Interviewer: The target is a monooxygenase from Actinomycetes: MTVTVLMDIPLRADTADVDAAFLHDLPATAGFPGNELTEVLSDESRPGTLTLLTRWASGAAYDEYVAWRRTPEGATRLPDIAAGPPSVRRFSSRLSFDET

The starting nanobody, numbered sequentially along its chain, is: QVQLVESGGGLVQAGGSLRLSCAASGSLSGKYVMGWYRQAPGKQRELVAAINNNGRAIEADSVKGRFTLSRDNAKNTVYLQMNSLKPEDTAVYYCNVTNEKQYWGQGTQVTVSS

Modelled complex:
């Protein structure tokens, strides 16, 4: 069962380092077992927020990824850019119509 | 166990070109991302470019249009073509392979003189 996760990250006012922080962290996310998609989105309705979109082959794959990010080896550079705690929404696929 | 063998660094004049290569050997299976990071003295290590199994790449804005990352899946090798080099590109360049573990090369020095 694939899951999609949206993580909304409120940005500090000085965002010059935003892309560098995400770029530093993205390869480990994209390469983590079960990751199917990793994308950073600008929320056009909320200009001070970025959204990390990820899709995972299973909820278990995402849970393993989260656990890894909580270890020292998995620590991110999000504290360098975040104005506050990220908010996370997790979705299961209900209907899909993909081009493959 | 994964071993990374880097080559291609050196000293070059500004405006010149270099090509870095990194061959991965050992037990690699499934999905992993390959790429290059760099670190200049007194600065944090930063991503230069990374490429997934499907050949899609991301790159730092500072190298966009000048550096090209490519991947040969049959040889488990990535190449970084660095054109229009600037003194600010001077750094130790590290090959990286990542999945639930990160593997790093020994680093190769790139020095760009004015």
């Amino acid at each position: 069962m694939t899951v999609t996760v949206l993580m909304d990250i409120p940005l500090r006012a000085d965002t010059a380092d935003v892309d560098a922080a995400f770029l530093h962290d993205l390869p480990a996310t994209a390469g983590f077992p079960g990751n199917e998609l990793t994308e950073v989105l600008s929320d056009e309705s909320r200009p001070g927020t970025l959204t990390l979109l990820t899709r995972w082959a299973s909820g278990a794959a995402y849970d393993e990824y989260v656990a890894w990010r909580r270890t020292p080896e998995g620590a991110t550079r999000l504290p360098d850019i975040a104005a506050g705690p990220p908010s996370v929404r997790r979705f299961s696929s209900r209907l899909s119509f993909d081009e493959t | 166990q994964v071993q990374l063998v880097e080559s291609g660094g050196g000293l070059v004049q500004a405006g010149g070109s270099l090509r870095l290569s990194c061959a991965a050997s050992g037990s690699l299976s499934g999905k992993y991302v390959m790429g290059w990071y760099r670190q200049a003295p007194g600065k944090q290590r930063e991503l230069v470019a990374a490429i997934n199994n499907n050949g899609r790449a991301i790159e730092a804005d500072s190298v966009k249009g000048r550096f090209t990352l490519s991947r040969d899946n049959a040889k488990n090798t990535v190449y970084l073509q660095m054109n229009s080099l600037k003194p600010e590109d001077t750094a130790v360049y590290y090959c990286n392979v990542t999945n639930e573990k990160q593997y790093w090369g020994q680093g190769t020095q790139v020095t760009v003189s004015s």

Designer: All structures and binding effects here are computed predictions, not measurements.

Interviewer: What comes of T to A at position 98 with E to Y at position 100, both in the binder's CDR3?

Designer: The design ranks worse. In the parent, T98 rests on target P27, and E100 on target F32 and P33. The variant has no reliable docking, so neither the lost hydroxyl nor the added ring can be singled out.

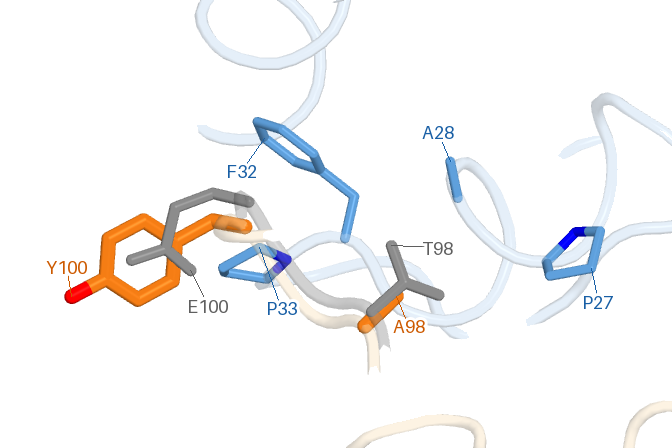
Positions 98 (T to A) and 100 (E to Y) are overlaid on the parent's pose near P27, F32 and P33, with old side chains gray, new ones orange and target residues blue. Dashes in these pictures mark polar contacts in a single prediction; the discussion ignores those that don't recur across predictions.

Interviewer: And I to M at position 58, in CDR2, with N to D at position 99, in CDR3?

Designer: That pair is predicted to be very damaging. I58 lies against target L23 and P27, while N99 only grazes target G31, F32 and P33. One substitution removes branching and the other adds charge, but the placement becomes too uncertain to say which matters.

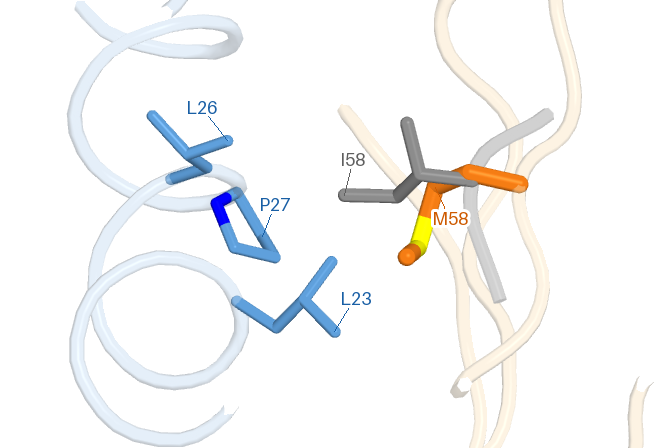
I to M at position 58 is overlaid on the parent's pose beside target L23, L26 and P27.

Interviewer: Suppose I to M at position 58 comes with N to S at position 99?

Designer: It ranks far worse, again without a dependable pose. Serine is neutral, so charge at 99 cannot explain both results. Flexible methionine may suit the hydrophobic patch poorly, though both designs also lose N99.

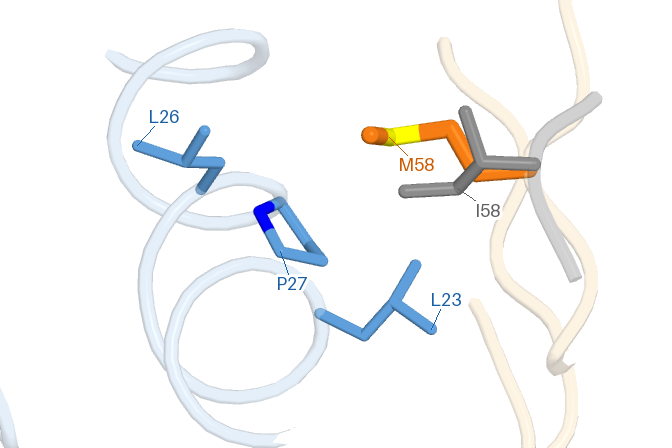
I to M at position 58 appears with target L23, L26 and P27.

Interviewer: What about N to V at position 99 alone?

Designer: The prediction is severely damaging, and the docking is unresolved. Asparagine's faint contacts don't explain that. Perhaps branched, nonpolar valine changes the loop's shape.

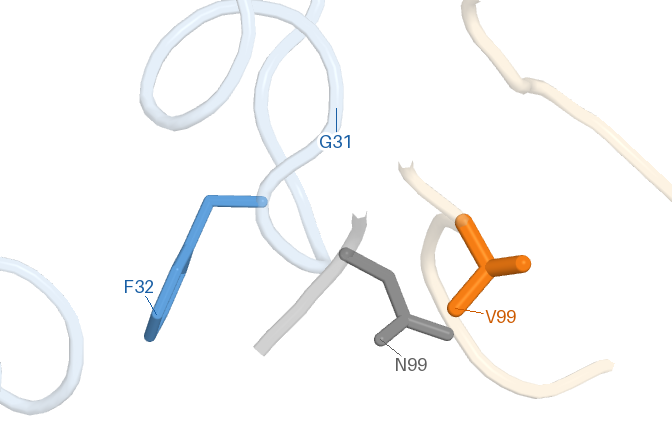
N to V at position 99 is shown near target G31 and F32.

Interviewer: How do V to E at position 33, in CDR1, and E to P at position 100 fare?

Designer: Much worse than the parent. Binder V33 covers target P27, A30 and G31, a surface offering little to a carboxylate, and proline could constrain CDR3. Either might explain why no clear pose emerges.

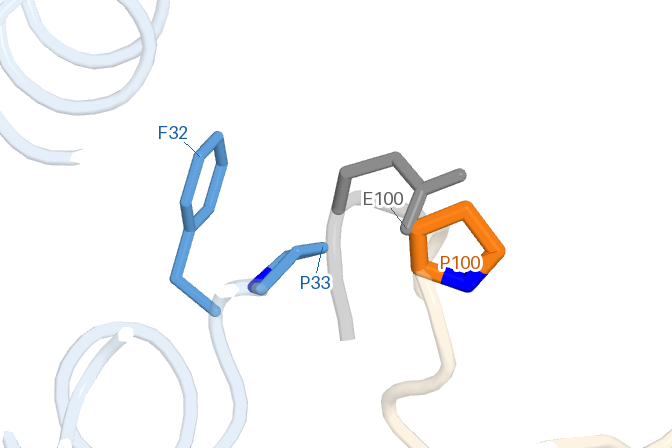
E to P at position 100 is overlaid on the parent's pose by target F32 and P33.

Interviewer: And A to E at position 50, in CDR2?

Designer: That is predicted to be highly damaging. Alanine's methyl group sits against target P27. The variant cannot be placed reliably, plausibly because a long, charged side chain doesn't fit that nonpolar spot.

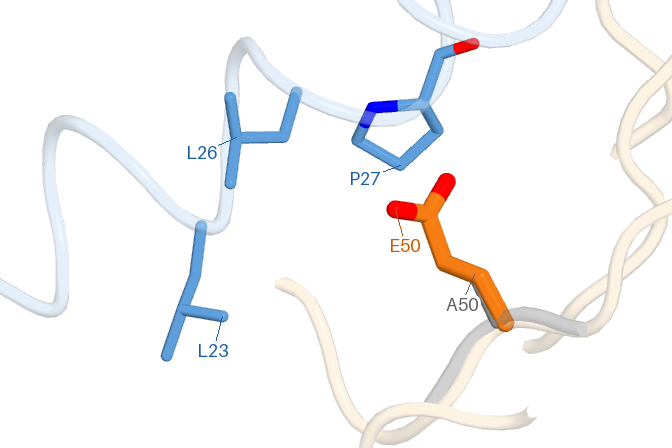
A to E at position 50 is overlaid on the parent's pose near target L23, L26 and P27.

Interviewer: What of Y to P at position 32, in CDR1, with N to H at position 99?

Designer: This design ranks better and becomes the parent. Binder P32 gives up tyrosine's slight contact with target G31, and H99 brushes the same residues asparagine did. Elsewhere, binder Q102 gains contact with target A28 and W68. Binder K31 loses its hydrogen bonds to the backbone of target A30 and N35, and E100 leaves target F32. The loops may be settling differently, but neither substitution can take the credit alone.

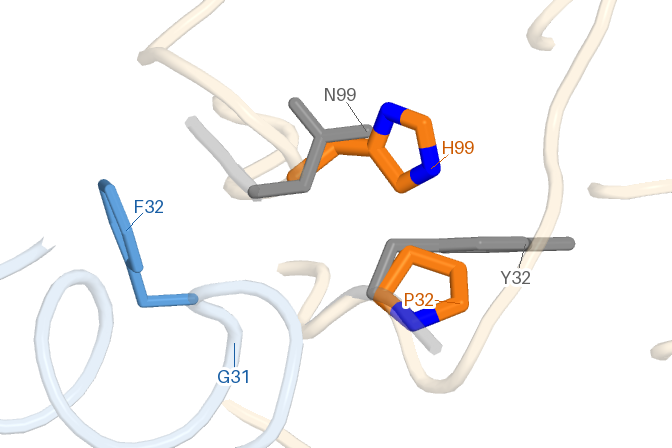
Y to P at position 32 and N to H at position 99 are shown with target G31 and F32.

Interviewer: On that parent, what does I to Y at position 58 do?

Designer: It ranks far worse and leaves the docking in doubt. Isoleucine fits against target L23 and P27, where a large ring with a polar tip may be hard to accommodate.

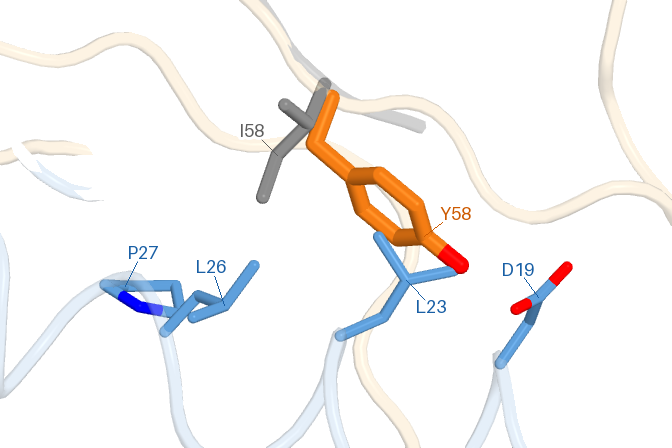
I to Y at position 58 is overlaid on the parent's pose near target L23, L26 and P27.

Interviewer: And T to N at position 98?

Designer: It is predicted to be strongly damaging. In this parent, threonine touches target P27, A28 and G31. Asparagine yields no trustworthy pose, and its amide may be too bulky for such close quarters.

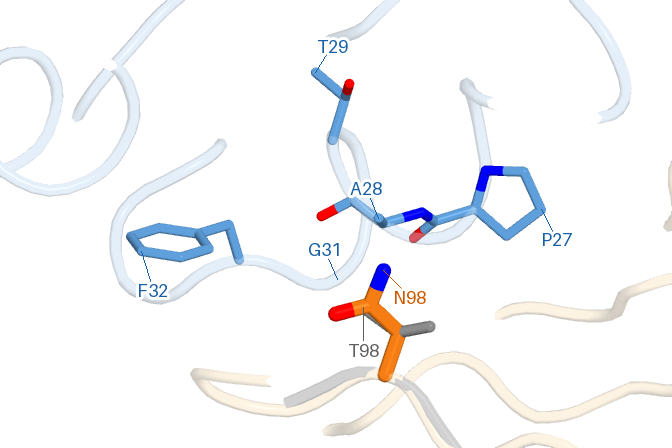
T to N at position 98 is overlaid on the parent's pose by target P27, A28 and G31.

Interviewer: How about E to V at position 59, in CDR2, with T to M at position 98?

Designer: The design ranks much worse. V59 loses glutamate's marginal contact with target L23. M98 keeps target A28 and G31 and reaches F32 and W68, but it leaves P27, as does binder I58. The new reach may not repay losing P27, though the two substitutions aren't separated.

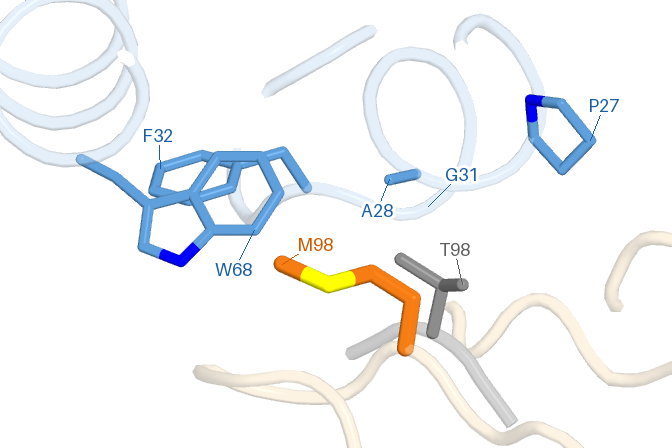
T to M at position 98 appears among target P27, A28, G31, F32 and W68.

Interviewer: What happens with T to D at position 98 and E to S at position 100?

Designer: Together they are predicted to be very damaging, with no settled binding mode. Aspartate would bring charge against target P27, A28 and G31, and serine may be too short to keep glutamate's contact with target P33.

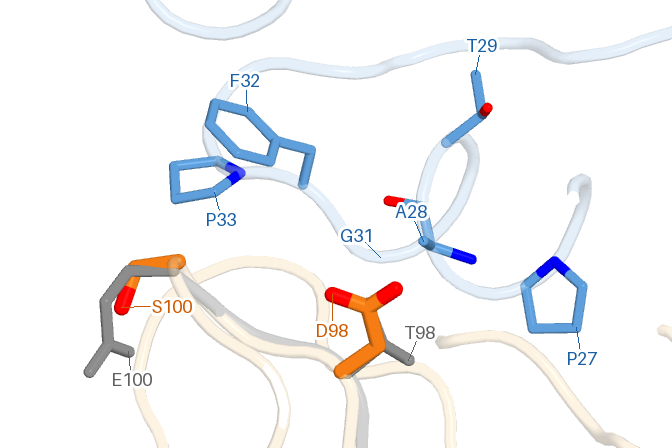
Positions 98 (T to D) and 100 (E to S) are overlaid on the parent's pose along target P27 to P33.

Interviewer: And I to R at position 58 with T to V at position 98?

Designer: Far worse, and the pose is uncertain. Arginine would put charge by target L23 and P27. Valine keeps threonine's shape but lacks its hydroxyl. Either could be responsible.

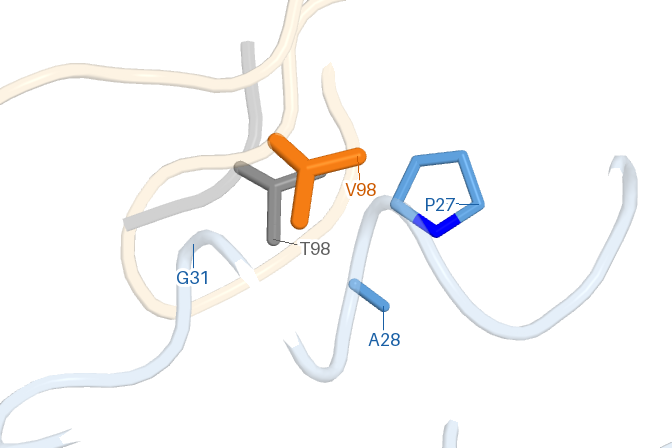
T to V at position 98 is shown with target P27, A28 and G31.

Interviewer: What does K to F at position 101, in CDR3, give?

Designer: A design that ranks much worse and has no clear placement. Lysine only skims target W68 and E73, so the contacts explain little. Its positive charge may complement E73, which phenylalanine cannot do.

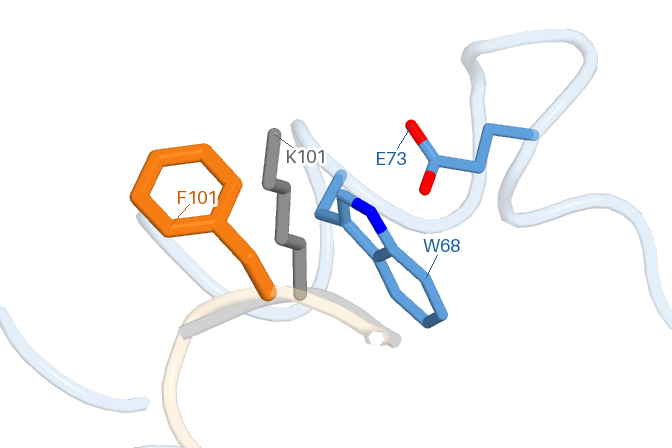
K to F at position 101 is overlaid on the parent's pose near target W68 and E73.

Interviewer: Take H to Q at position 99 with E to L at position 100.

Designer: The predicted effect is severely damaging. H99 lightly touches target G31, F32 and P33, and E100 leans on P33. Leucine might seem suited to proline, but without a credible pose its effect can't be separated from losing histidine.

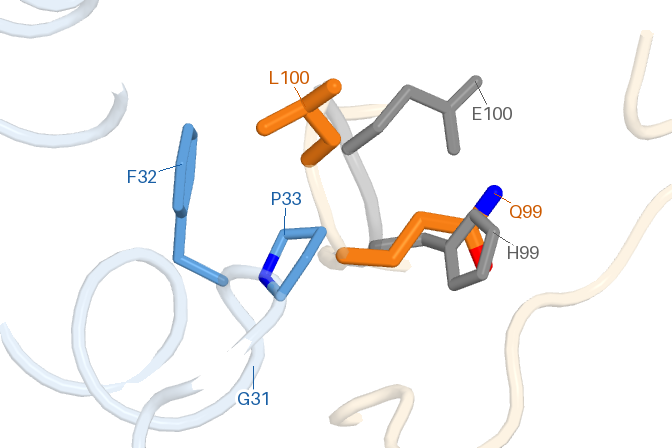
Positions 99 (H to Q) and 100 (E to L) are overlaid on the parent's pose beside target G31, F32 and P33.

Interviewer: And V to W at position 33 with K to Y at position 101?

Designer: This ranks far worse, with the docking undetermined. Tryptophan may crowd target P27, A30 and G31, where valine fits. Tyrosine also removes the positive charge near target E73.

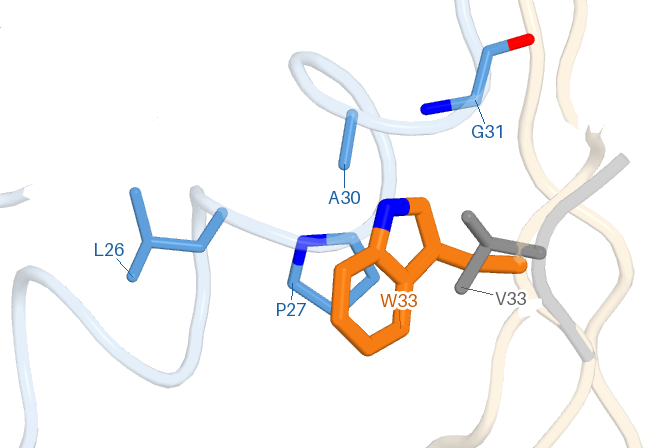
V to W at position 33 is overlaid on the parent's pose by target P27, A30 and G31.

Interviewer: What about T to S at position 98?

Designer: It is predicted to be strongly advantageous, and this design becomes the parent. Serine keeps target P27 but releases A28 and G31. Binder H99 now hydrogen bonds to the backbone of target G31 and rests on P33. Binder I58 shifts from target P27 to L26, and Q102 leaves target A28. Removing a methyl while keeping the hydroxyl may let CDR3 seat more comfortably.

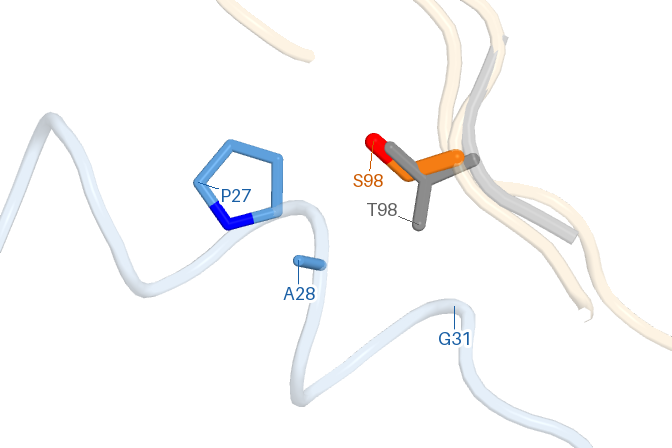
T to S at position 98 appears with target P27, A28 and G31.

Interviewer: How do K to T at position 31, in CDR1, and K to N at position 101 compare?

Designer: They rank much worse. Binder K31 barely reaches target A30 and G31, and K101 is just as peripheral at target W68 and E73. Those contacts don't explain why the pose becomes unreliable, though losing positive charge might contribute.

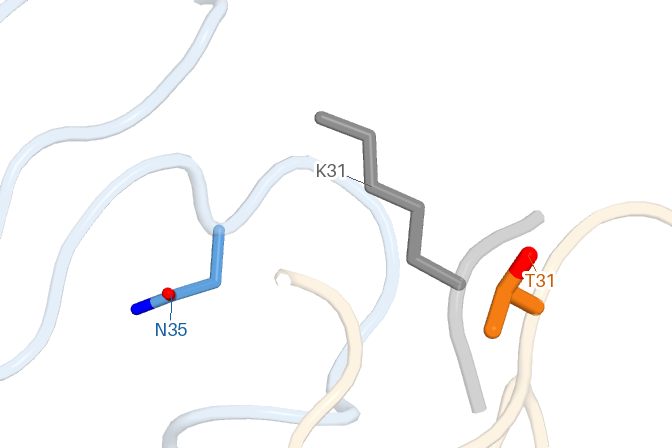
K to T at position 31 is overlaid on the parent's pose near target N35.

Interviewer: And I to V at position 58 with S to I at position 98?

Designer: That is predicted to be highly damaging, and no convincing pose remains. Valine shortens the side chain that meets target L23 and L26, while isoleucine adds bulk and removes the hydroxyl beside target P27. Their shares are unknown.

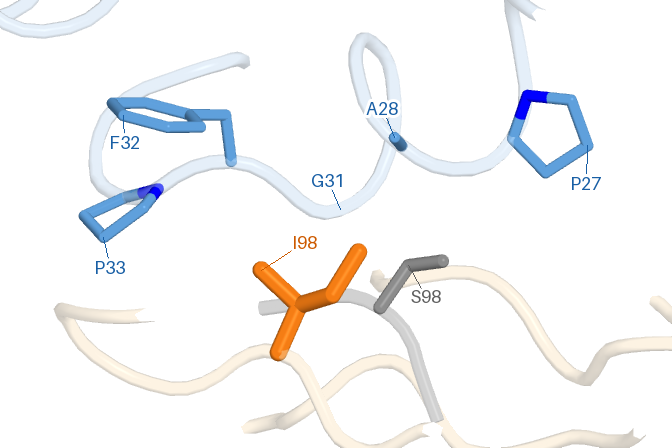
S to I at position 98 is shown with target P27, A28, G31, F32 and P33.

Interviewer: Which design is best overall?

Designer: The one carrying Y to P at position 32, T to S at position 98 and N to H at position 99. It ranks far better than the start and has a confidently predicted interface: QVQLVESGGGLVQAGGSLRLSCAASGSLSGKPVMGWYRQAPGKQRELVAAINNNGRAIEADSVKGRFTLSRDNAKNTVYLQMNSLKPEDTAVYYCNVSHEKQYWGQGTQVTVSS

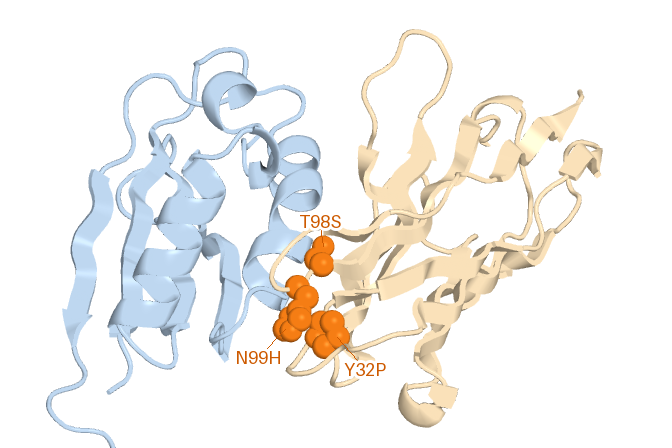
The final complex shows the target in pale blue, the binder in pale orange and the changed side chains as orange spheres.

Interviewer: What does this target want from a binder?

Designer: The predictions favor compact, nonpolar side chains along the target's helical stretch from L23 to G31. Binder V33, L47 and A50 gather around target P27, and I58 meets L23 and L26. In CDR3, they favor small, hydroxyl-bearing S98 against target P27 and H99 bonding to the backbone of target G31, with H99 and E100 on target P33. Binder Q102 contacts target W68 and E73. From the framework, Y37 hydrogen bonds to the backbone of target H24, and Q44 and R45 engage target R77, though none of these was varied.

The predictions argue against bulk or charge at binder positions 33, 50, 58 and 98, and against replacing K101, although much of that evidence comes from paired substitutions.